Side-chain requirements for a nanobody against pyridoxamine 5'-phosphate oxidase

A protein surface made of strands, loops and a short stretch of helix presents a mixed chemical problem. Its nonpolar side chains are best shielded from water, yet any hydroxyl, carboxylate or backbone group covered along with them needs a partner to replace the water it loses. The site considered here, on pyridoxamine 5'-phosphate oxidase from Actinomycetes, is a surface of this kind, and the binder is a nanobody (VHH) of 120 residues.

Target sequence: MSVKVDLDRLSGTLADFTFAYLVTVGDDFRAHTVAVSPVLSGGTFDVGPVGNGTRRNTSAHPDVTLVWPPHDPGGHSLIVDGRGRVDGDAVTVTPVGAVLHRPAPT

Starting nanobody sequence: QVQLQESGGGLVQPGGSLRLSCAASGSDFSTLVAGWYRQTPGNQRELVATINDRGGTNYADSLKGRFTISRENAENTVYLQMNSLKPEDTAIYYCKYYVTDDDGTLTEYWGQGTQVTVSS

The two are predicted to dock like this:
């Protein structure tokens, strides 16, 4: 179940989360997932330094996703789709859309 | 590979304070998130507080204002300052670290637990 989040309310929503996964896609169409602590400033996420594989994927395929997992079991994940840019050894992500997602009950 | 050393627990009267610490040691790791959980007999571990490598914090709603998580800038040590302690805060407190390698692979480590007992 997903609920759209307006981008201008991201900072308030982020207060409930502590870390994220950055998901990038390589030329082999494989998702590459790494744990990060993104900081939102001026409407853009500073993801910080990431490995060579993630930087290469981001440069080649800048449509990326950030996923904040739920704090508690059964809670919501925050999912932000965005455009990634490599700056040195770091990545920044400009959000284009965001949702809160809760998995189906098991 | 990473070892956690918890300290600072013990017996305290209601209204008192304790400061827990958890130091991480080992080679070639970076801490992404560290925090504290607590557990009473017959219950699941519950979140107390977390802090990430950018200083962002999260607290269980019922504990806001009484507990403060912090970390030492240069060391892999996190602290939990517990004020205005109540008998219901009696539990085993566990520290937990999420650590990353150079590629961002996440590994979870738990401390051994430290007992906090609040009674008159």
């Amino acid at each position: 179940m997903s609920v759209k989040v307006d981008l201008d309310r991201l900072s308030g929503t982020l207060a409930d989360f502590t870390f994220a996964y950055l998901v990038t896609v390589g030329d082999d169409f494989r998702a590459h997932t790494v744990a990060v602590s993104p900081v939102l400033s001026g409407g853009t996420f500073d993801v910080g330094p990431v490995g060579n594989g993630t930087r290469r994927n981001t440069s080649a395929h800048p449509d990326v996703t950030l996923v904040w997992p739920p704090h508690d079991p059964g809670g919501h994940s925050l999912i932000v789709d965005g455009r990634g840019r490599v700056d040195g050894d770091a990545v920044t992500v400009t959000p284009v859309g965001a949702v809160l997602h809760r998995p189906a009950p098991t | 590979q990473v070892q956690l050393q918890e300290s600072g627990g013990g017996l305290v009267q209601p209204g008192g304070s304790l400061r827990l610490s958890c130091a991480a040691s080992g080679s070639d790791f970076s801490t992404l998130v560290a925090g504290w959980y607590r557990q009473t007999p017959g219950n699941q571990r519950e979140l107390v507080a977390t802090i990430n490598d950018r200083g962002g914090t999260n607290y269980a709603d019922s504990l806001k204002g009484r507990f403060t998580i912090s970390r030492e800038n240069a060391e892999n040590t996190v602290y939990l300052q517990m004020n205005s302690l109540k008998p219901e805060d009696t539990a085993i407190y566990y520290c937990k670290y999420y650590v990353t390698d150079d590629d961002g692979t996440l590994t979870e480590y738990w401390g051994q637990g430290t007992q906090v007992t609040v009674s008159s």

Residues are numbered sequentially along each chain, without an antibody numbering scheme. All structures and effects on binding are computed rather than measured, and they may be mistaken. A script chooses the substitutions, and each mutant is compared with the parent sequence, meaning the best design up to that point.

1. The double mutant N58S, in CDR2, and D103I, in CDR3, ranks lower than the starting sequence. One substitution shortens a polar side chain and the other trades a carboxylate for a branched hydrocarbon. Neither design can be placed reliably on the target, so contacts do not explain the result, and the two effects cannot be separated. Both substitutions are dropped.

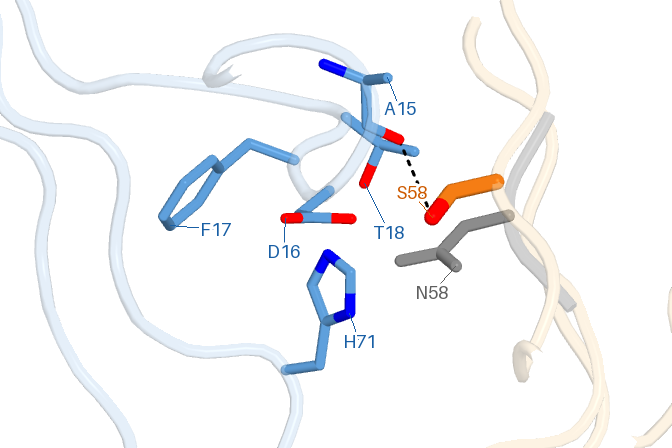
Binder substitution N58S, with the old side chain in gray, the new one in orange, and target A15, D16, F17, T18 and H71 in blue. Here and below, any dashes link polar atoms that lie close in one sampled model; only those that persist from model to model count as bonds in the text.

2. L106R, in CDR3, gives a poorer predicted binder. A nonpolar side chain becomes long and positively charged, but with no dependable model of the complex before or after, the decline cannot be traced to a particular interaction. The starting design remains the parent sequence.

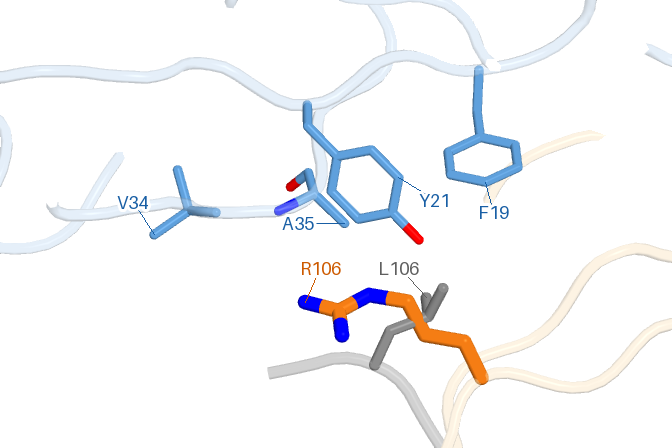
Binder substitution L106R with target F19, Y21, V34 and A35.

3. With T105R, also in CDR3, the mutant scores above the parent sequence. The nanobody now takes up a defined position on the target, although the arginine itself makes no persistent contact there. Its effect may be indirect, perhaps on the shape of the loop once the β-branched threonine is gone. T105R is carried forward.

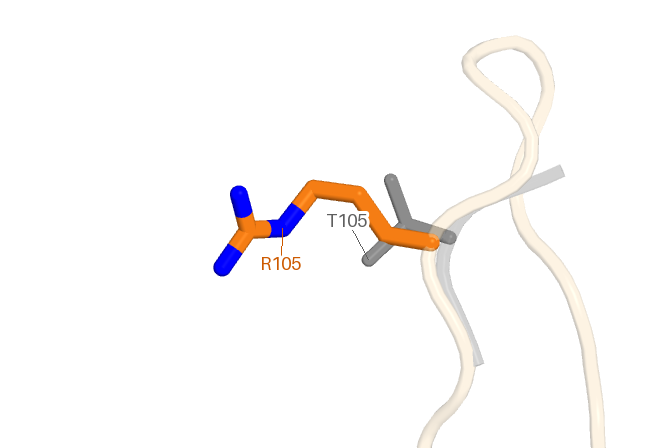
Binder substitution T105R, with no target residue near enough to be drawn.

4. The CDR1 substitution L32K ranks far lower than the new parent sequence. Binder L32 rests against target F19, A35 and V36, a nonpolar patch where a loop meets a strand, whereas the lysine mutant has no well-defined binding mode. Burying an ammonium group among these residues would probably cost hydration without supplying a countercharge. Leucine stays.

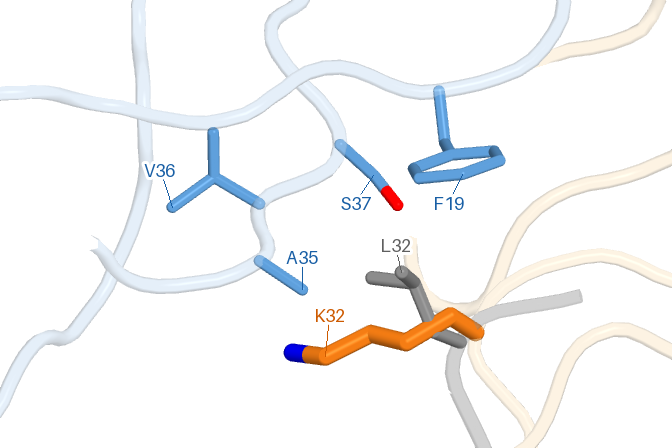
Binder substitution L32K with target F19, A35, V36 and S37.

5. R54P, in CDR2, is a much poorer predicted binder. In the parent sequence, R54 lies against target S37 and V39 and forms a salt bridge with target D46. Proline offers neither the reach nor the charge, and it also constrains the backbone. Any of these differences could explain why the modelled complex becomes uncertain, and the substitution is discarded.

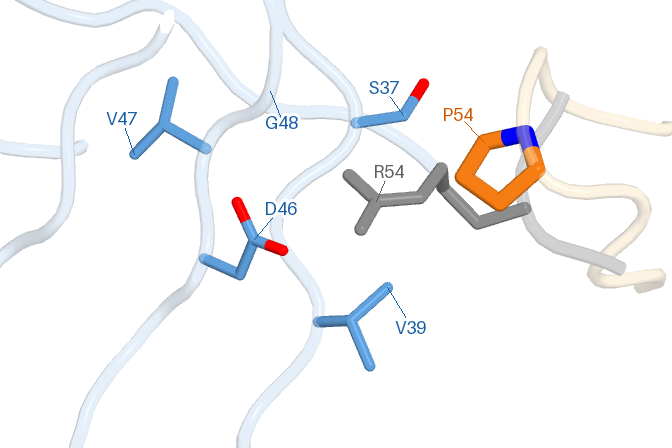
Binder substitution R54P with target S37, V39, D46, V47 and G48.

6. R54K, at the same position, scores far below the parent sequence. Lysine could in principle pair with target D46, yet no reliable complex emerges. Positive charge alone therefore seems insufficient. The site appears to suit the longer arginine, whose flat guanidinium group can lie against neighbouring residues while donating hydrogen bonds in several directions. R54 is retained.

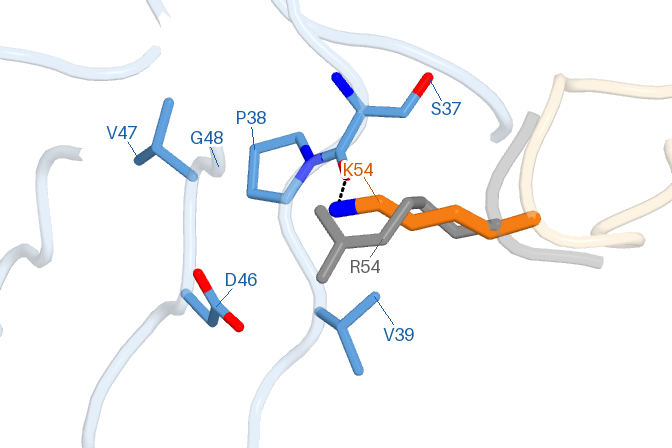
Binder substitution R54K with target S37, P38, V39, D46, V47 and G48.

7. L106R, now made alongside the retained R105, ranks far lower. This time the parent complex can be inspected, and it shows binder L106 touching target F19 and A35, on the patch that binder L32 also covers. The mutant cannot be positioned with confidence, plausibly because a charged group is a poor cover for this hydrophobic surface. L106 is kept.

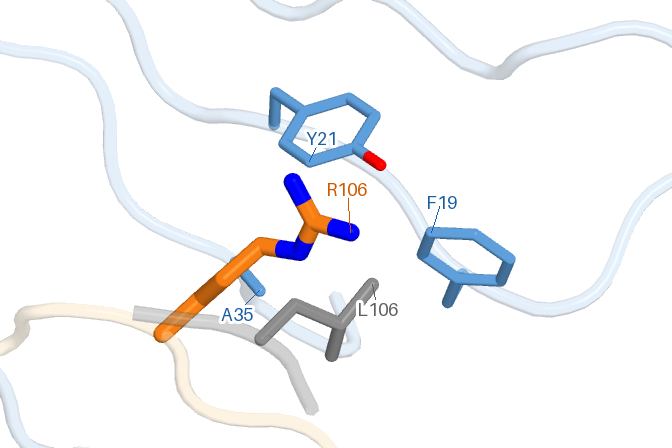
Binder substitution L106R with target F19, Y21 and A35.

8. The CDR1 mutant V33F is a far poorer predicted binder. Binder V33 sits against target F19, and with phenylalanine in its place the model finds no convincing arrangement of the two proteins. Since both side chains are nonpolar, size or shape is the likelier difficulty, with too little room for a second ring. The parent sequence is unchanged.

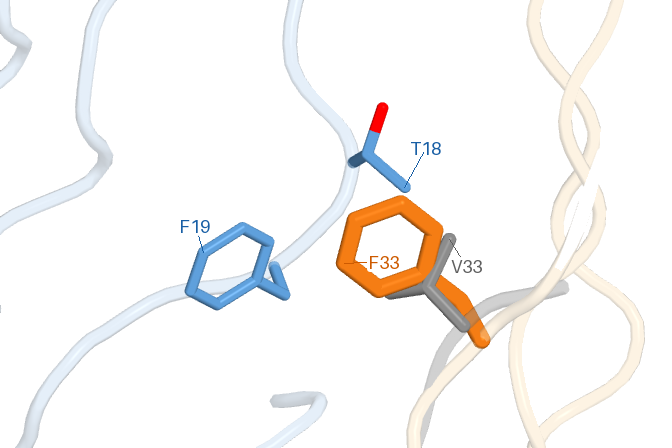
Binder substitution V33F with target T18 and F19.

9. After D53A, in CDR2, the design scores far below the parent sequence. The aspartate forms a hydrogen bond with target S37, which the methyl group of alanine cannot reproduce, and the mutant's placement is uncertain. This suggests that the polar contact matters, although aspartate might also help to shape its own loop. Alanine is not adopted.

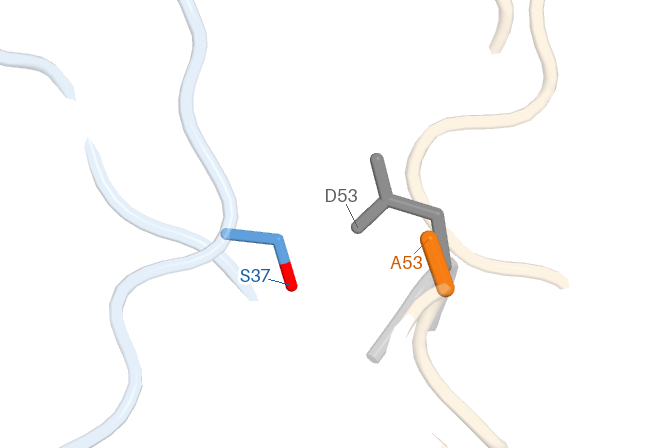
Binder substitution D53A with target S37.

10. L32W, in CDR1, ranks much lower. The leucine's contacts with target F19, A35 and V36 give way to a poorly defined complex, even though tryptophan is largely hydrophobic. Read together with L32K, this implies that the patch selects for shape as well as nonpolar character, and that a broad, rigid indole does not fit. Leucine again stays.

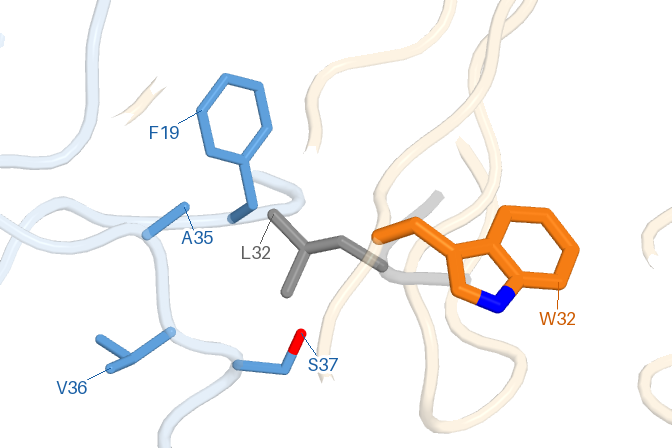
Binder substitution L32W with target F19, A35, V36 and S37.

11. D53N in CDR2 and T107S in CDR3 together give a better predicted binder. Asparagine preserves the hydrogen bond to target S37 with a neutral side chain of similar size, while position 107 has no lasting target contact as either threonine or serine. Elsewhere, binder Y98 comes to lie against target F19, and binder N52 loses its packing against target T18. The charge at position 53 seems dispensable, but the gain cannot be assigned to either substitution alone. Both enter the parent sequence.

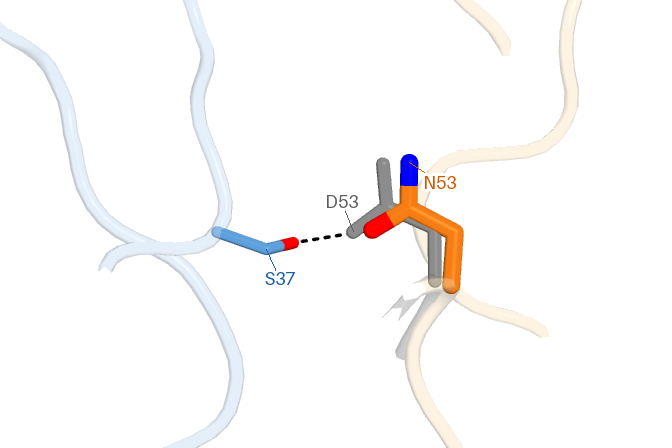
Binder substitution D53N with target S37.

12. The CDR2 mutant G56K ranks higher than its parent sequence. Glycine makes no consistent contact, whereas lysine reaches the target, rests on A15 and donates hydrogen bonds to the backbone of L14, A15 and F17. Here a helix ends in a loop, and carbonyl oxygens at such an end are natural partners for an ammonium group, which probably accounts for the gain. Binder V33 loses a contact with target T18, but G56K is carried forward.

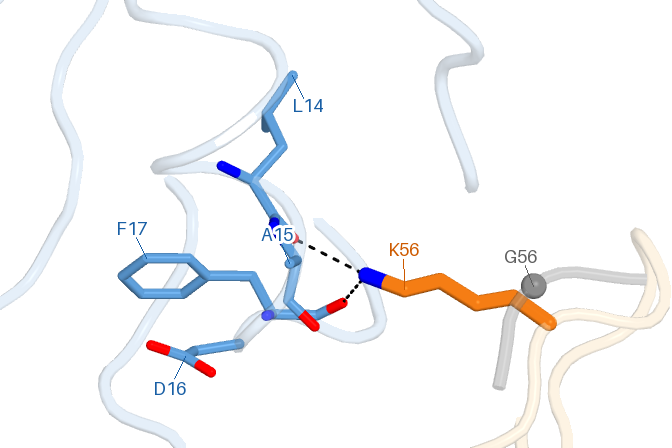
Binder substitution G56K with target L14, A15, D16 and F17.

13. L32Y, in CDR1, scores far below the updated parent sequence. Leucine still covers target F19, A35 and V36, and the tyrosine mutant yields no trustworthy complex. As with tryptophan, a large flat ring seems ill suited to the space that a branched aliphatic chain fills, and the hydroxyl may add a cost of burial. The substitution is rejected.

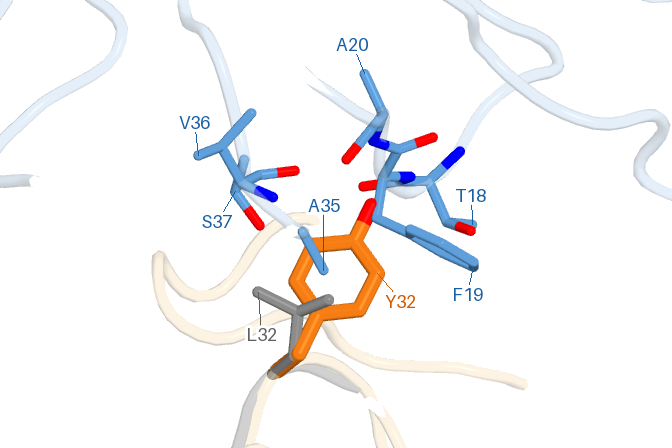
Binder substitution L32Y, laid onto the parent's pose, with target T18, F19, A20, A35, V36 and S37.

14. V33A, in CDR1, produces a better predicted binder. The valine's contact with target F19 disappears, and alanine only grazes target T18. Binder T50, however, gains a hydrogen bond to target T18 and close contacts with both T18 and H71. A smaller side chain may let the neighbouring CDR2 surface settle nearer the target, an interpretation that also fits the result for V33F. Alanine joins the parent sequence.

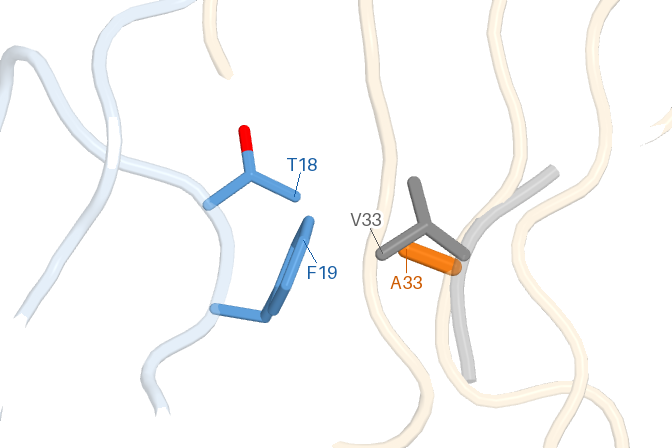
Binder substitution V33A with target T18 and F19.

15. Repeated next to the new A33, L32K ranks far lower. The leucine has kept its contacts with target F19, A35 and V36 through the intervening changes, and lysine once more leaves the binding mode unresolved. Trimming the adjacent residue apparently does not make this patch more tolerant of charge, and L32 remains.

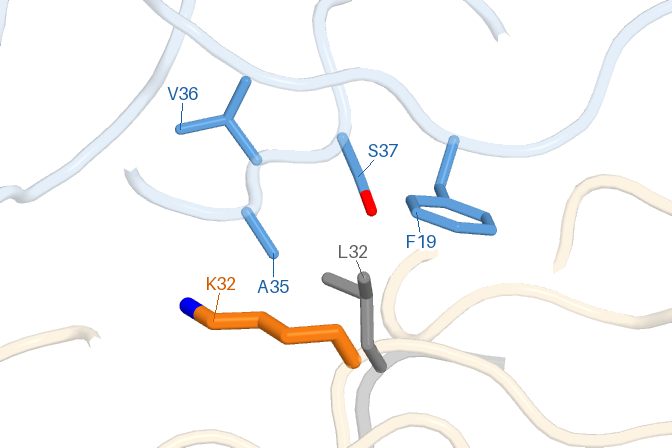
Binder substitution L32K with target F19, A35, V36 and S37.

16. N53W, in CDR2, makes the nanobody a much poorer predicted binder. The compact amide that hydrogen-bonds to target S37 becomes a bulky indole, and the model no longer settles on a complex. Loss of that bond would explain both this mutant and D53A, with crowding a possible further cost here. N53 is kept.

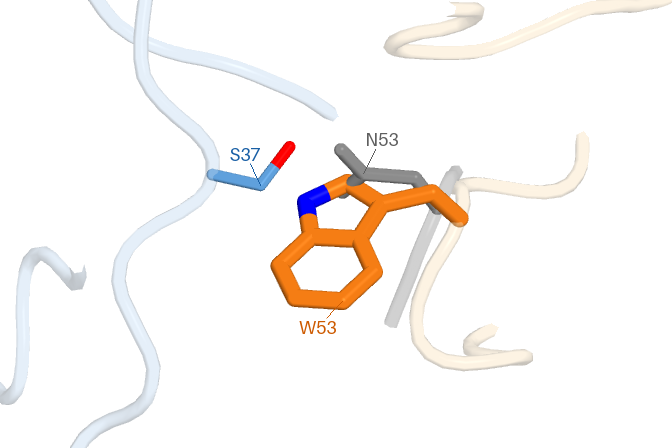
Binder substitution N53W with target S37.

17. The CDR1 mutant L32Q scores far below the parent sequence. Glutamine is uncharged and close to leucine in size, yet no credible interface replaces the one in which L32 meets target F19, A35 and V36. Polarity is the likely cause, since these side chains offer an amide no hydrogen-bonding partner. The parent sequence stands.

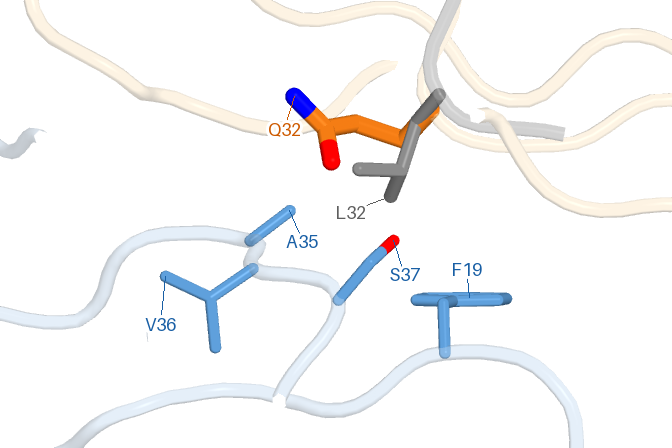
Binder substitution L32Q with target F19, A35, V36 and S37.

The best design overall is mutant 14, which carries V33A, D53N, G56K, T105R and T107S. It ranks far higher than the starting sequence, and its interface is predicted with confidence.

Final nanobody sequence: QVQLQESGGGLVQPGGSLRLSCAASGSDFSTLAAGWYRQTPGNQRELVATINNRGKTNYADSLKGRFTISRENAENTVYLQMNSLKPEDTAIYYCKYYVTDDDGRLSEYWGQGTQVTVSS

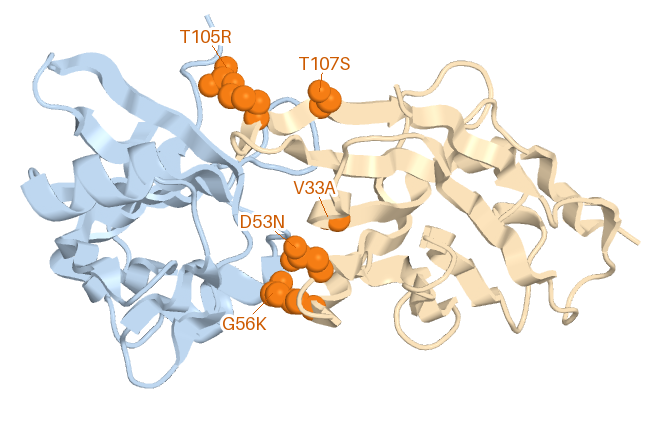
The whole final complex, with the target in pale blue, the binder in pale orange and the side chains that differ from the start as orange spheres.

Against this target, the predictions favor a closely fitted nonpolar cover for the patch around F19 and A35. Binder L32 and L106 both touch these residues and extend to target V36 and Y21 respectively. Binder Y98 adds a contact with F19, and binder G104 pairs with A35 through a hydrogen bond between the two backbones. Leucine is preferred to every alternative tried at positions 32 and 106, although other aliphatic residues are untested. At position 33 a small side chain is favored, even at the expense of a direct contact.

Around this patch, the predictions favor polar CDR2 side chains of suitable length and geometry. Position 53 calls for a compact hydrogen-bonding partner for target S37, either asparagine or aspartate. Position 54 calls for arginine, which in the final model pairs with target D46 and also bonds to the backbone of S37, D46 and V47. Lysine at position 56 serves the backbone at the end of the target helix. Binder T50, N52 and N58, with framework L47, complete the interface around target D16, T18 and H71, though none is tested on its own. R105 is also favored, despite having no stable contact.

The changes to avoid, according to these predictions, are charged, polar or large aromatic residues at position 32, arginine at 106, added bulk at 33, loss of the small polar group at 53, and replacement of the arginine at 54, even by lysine.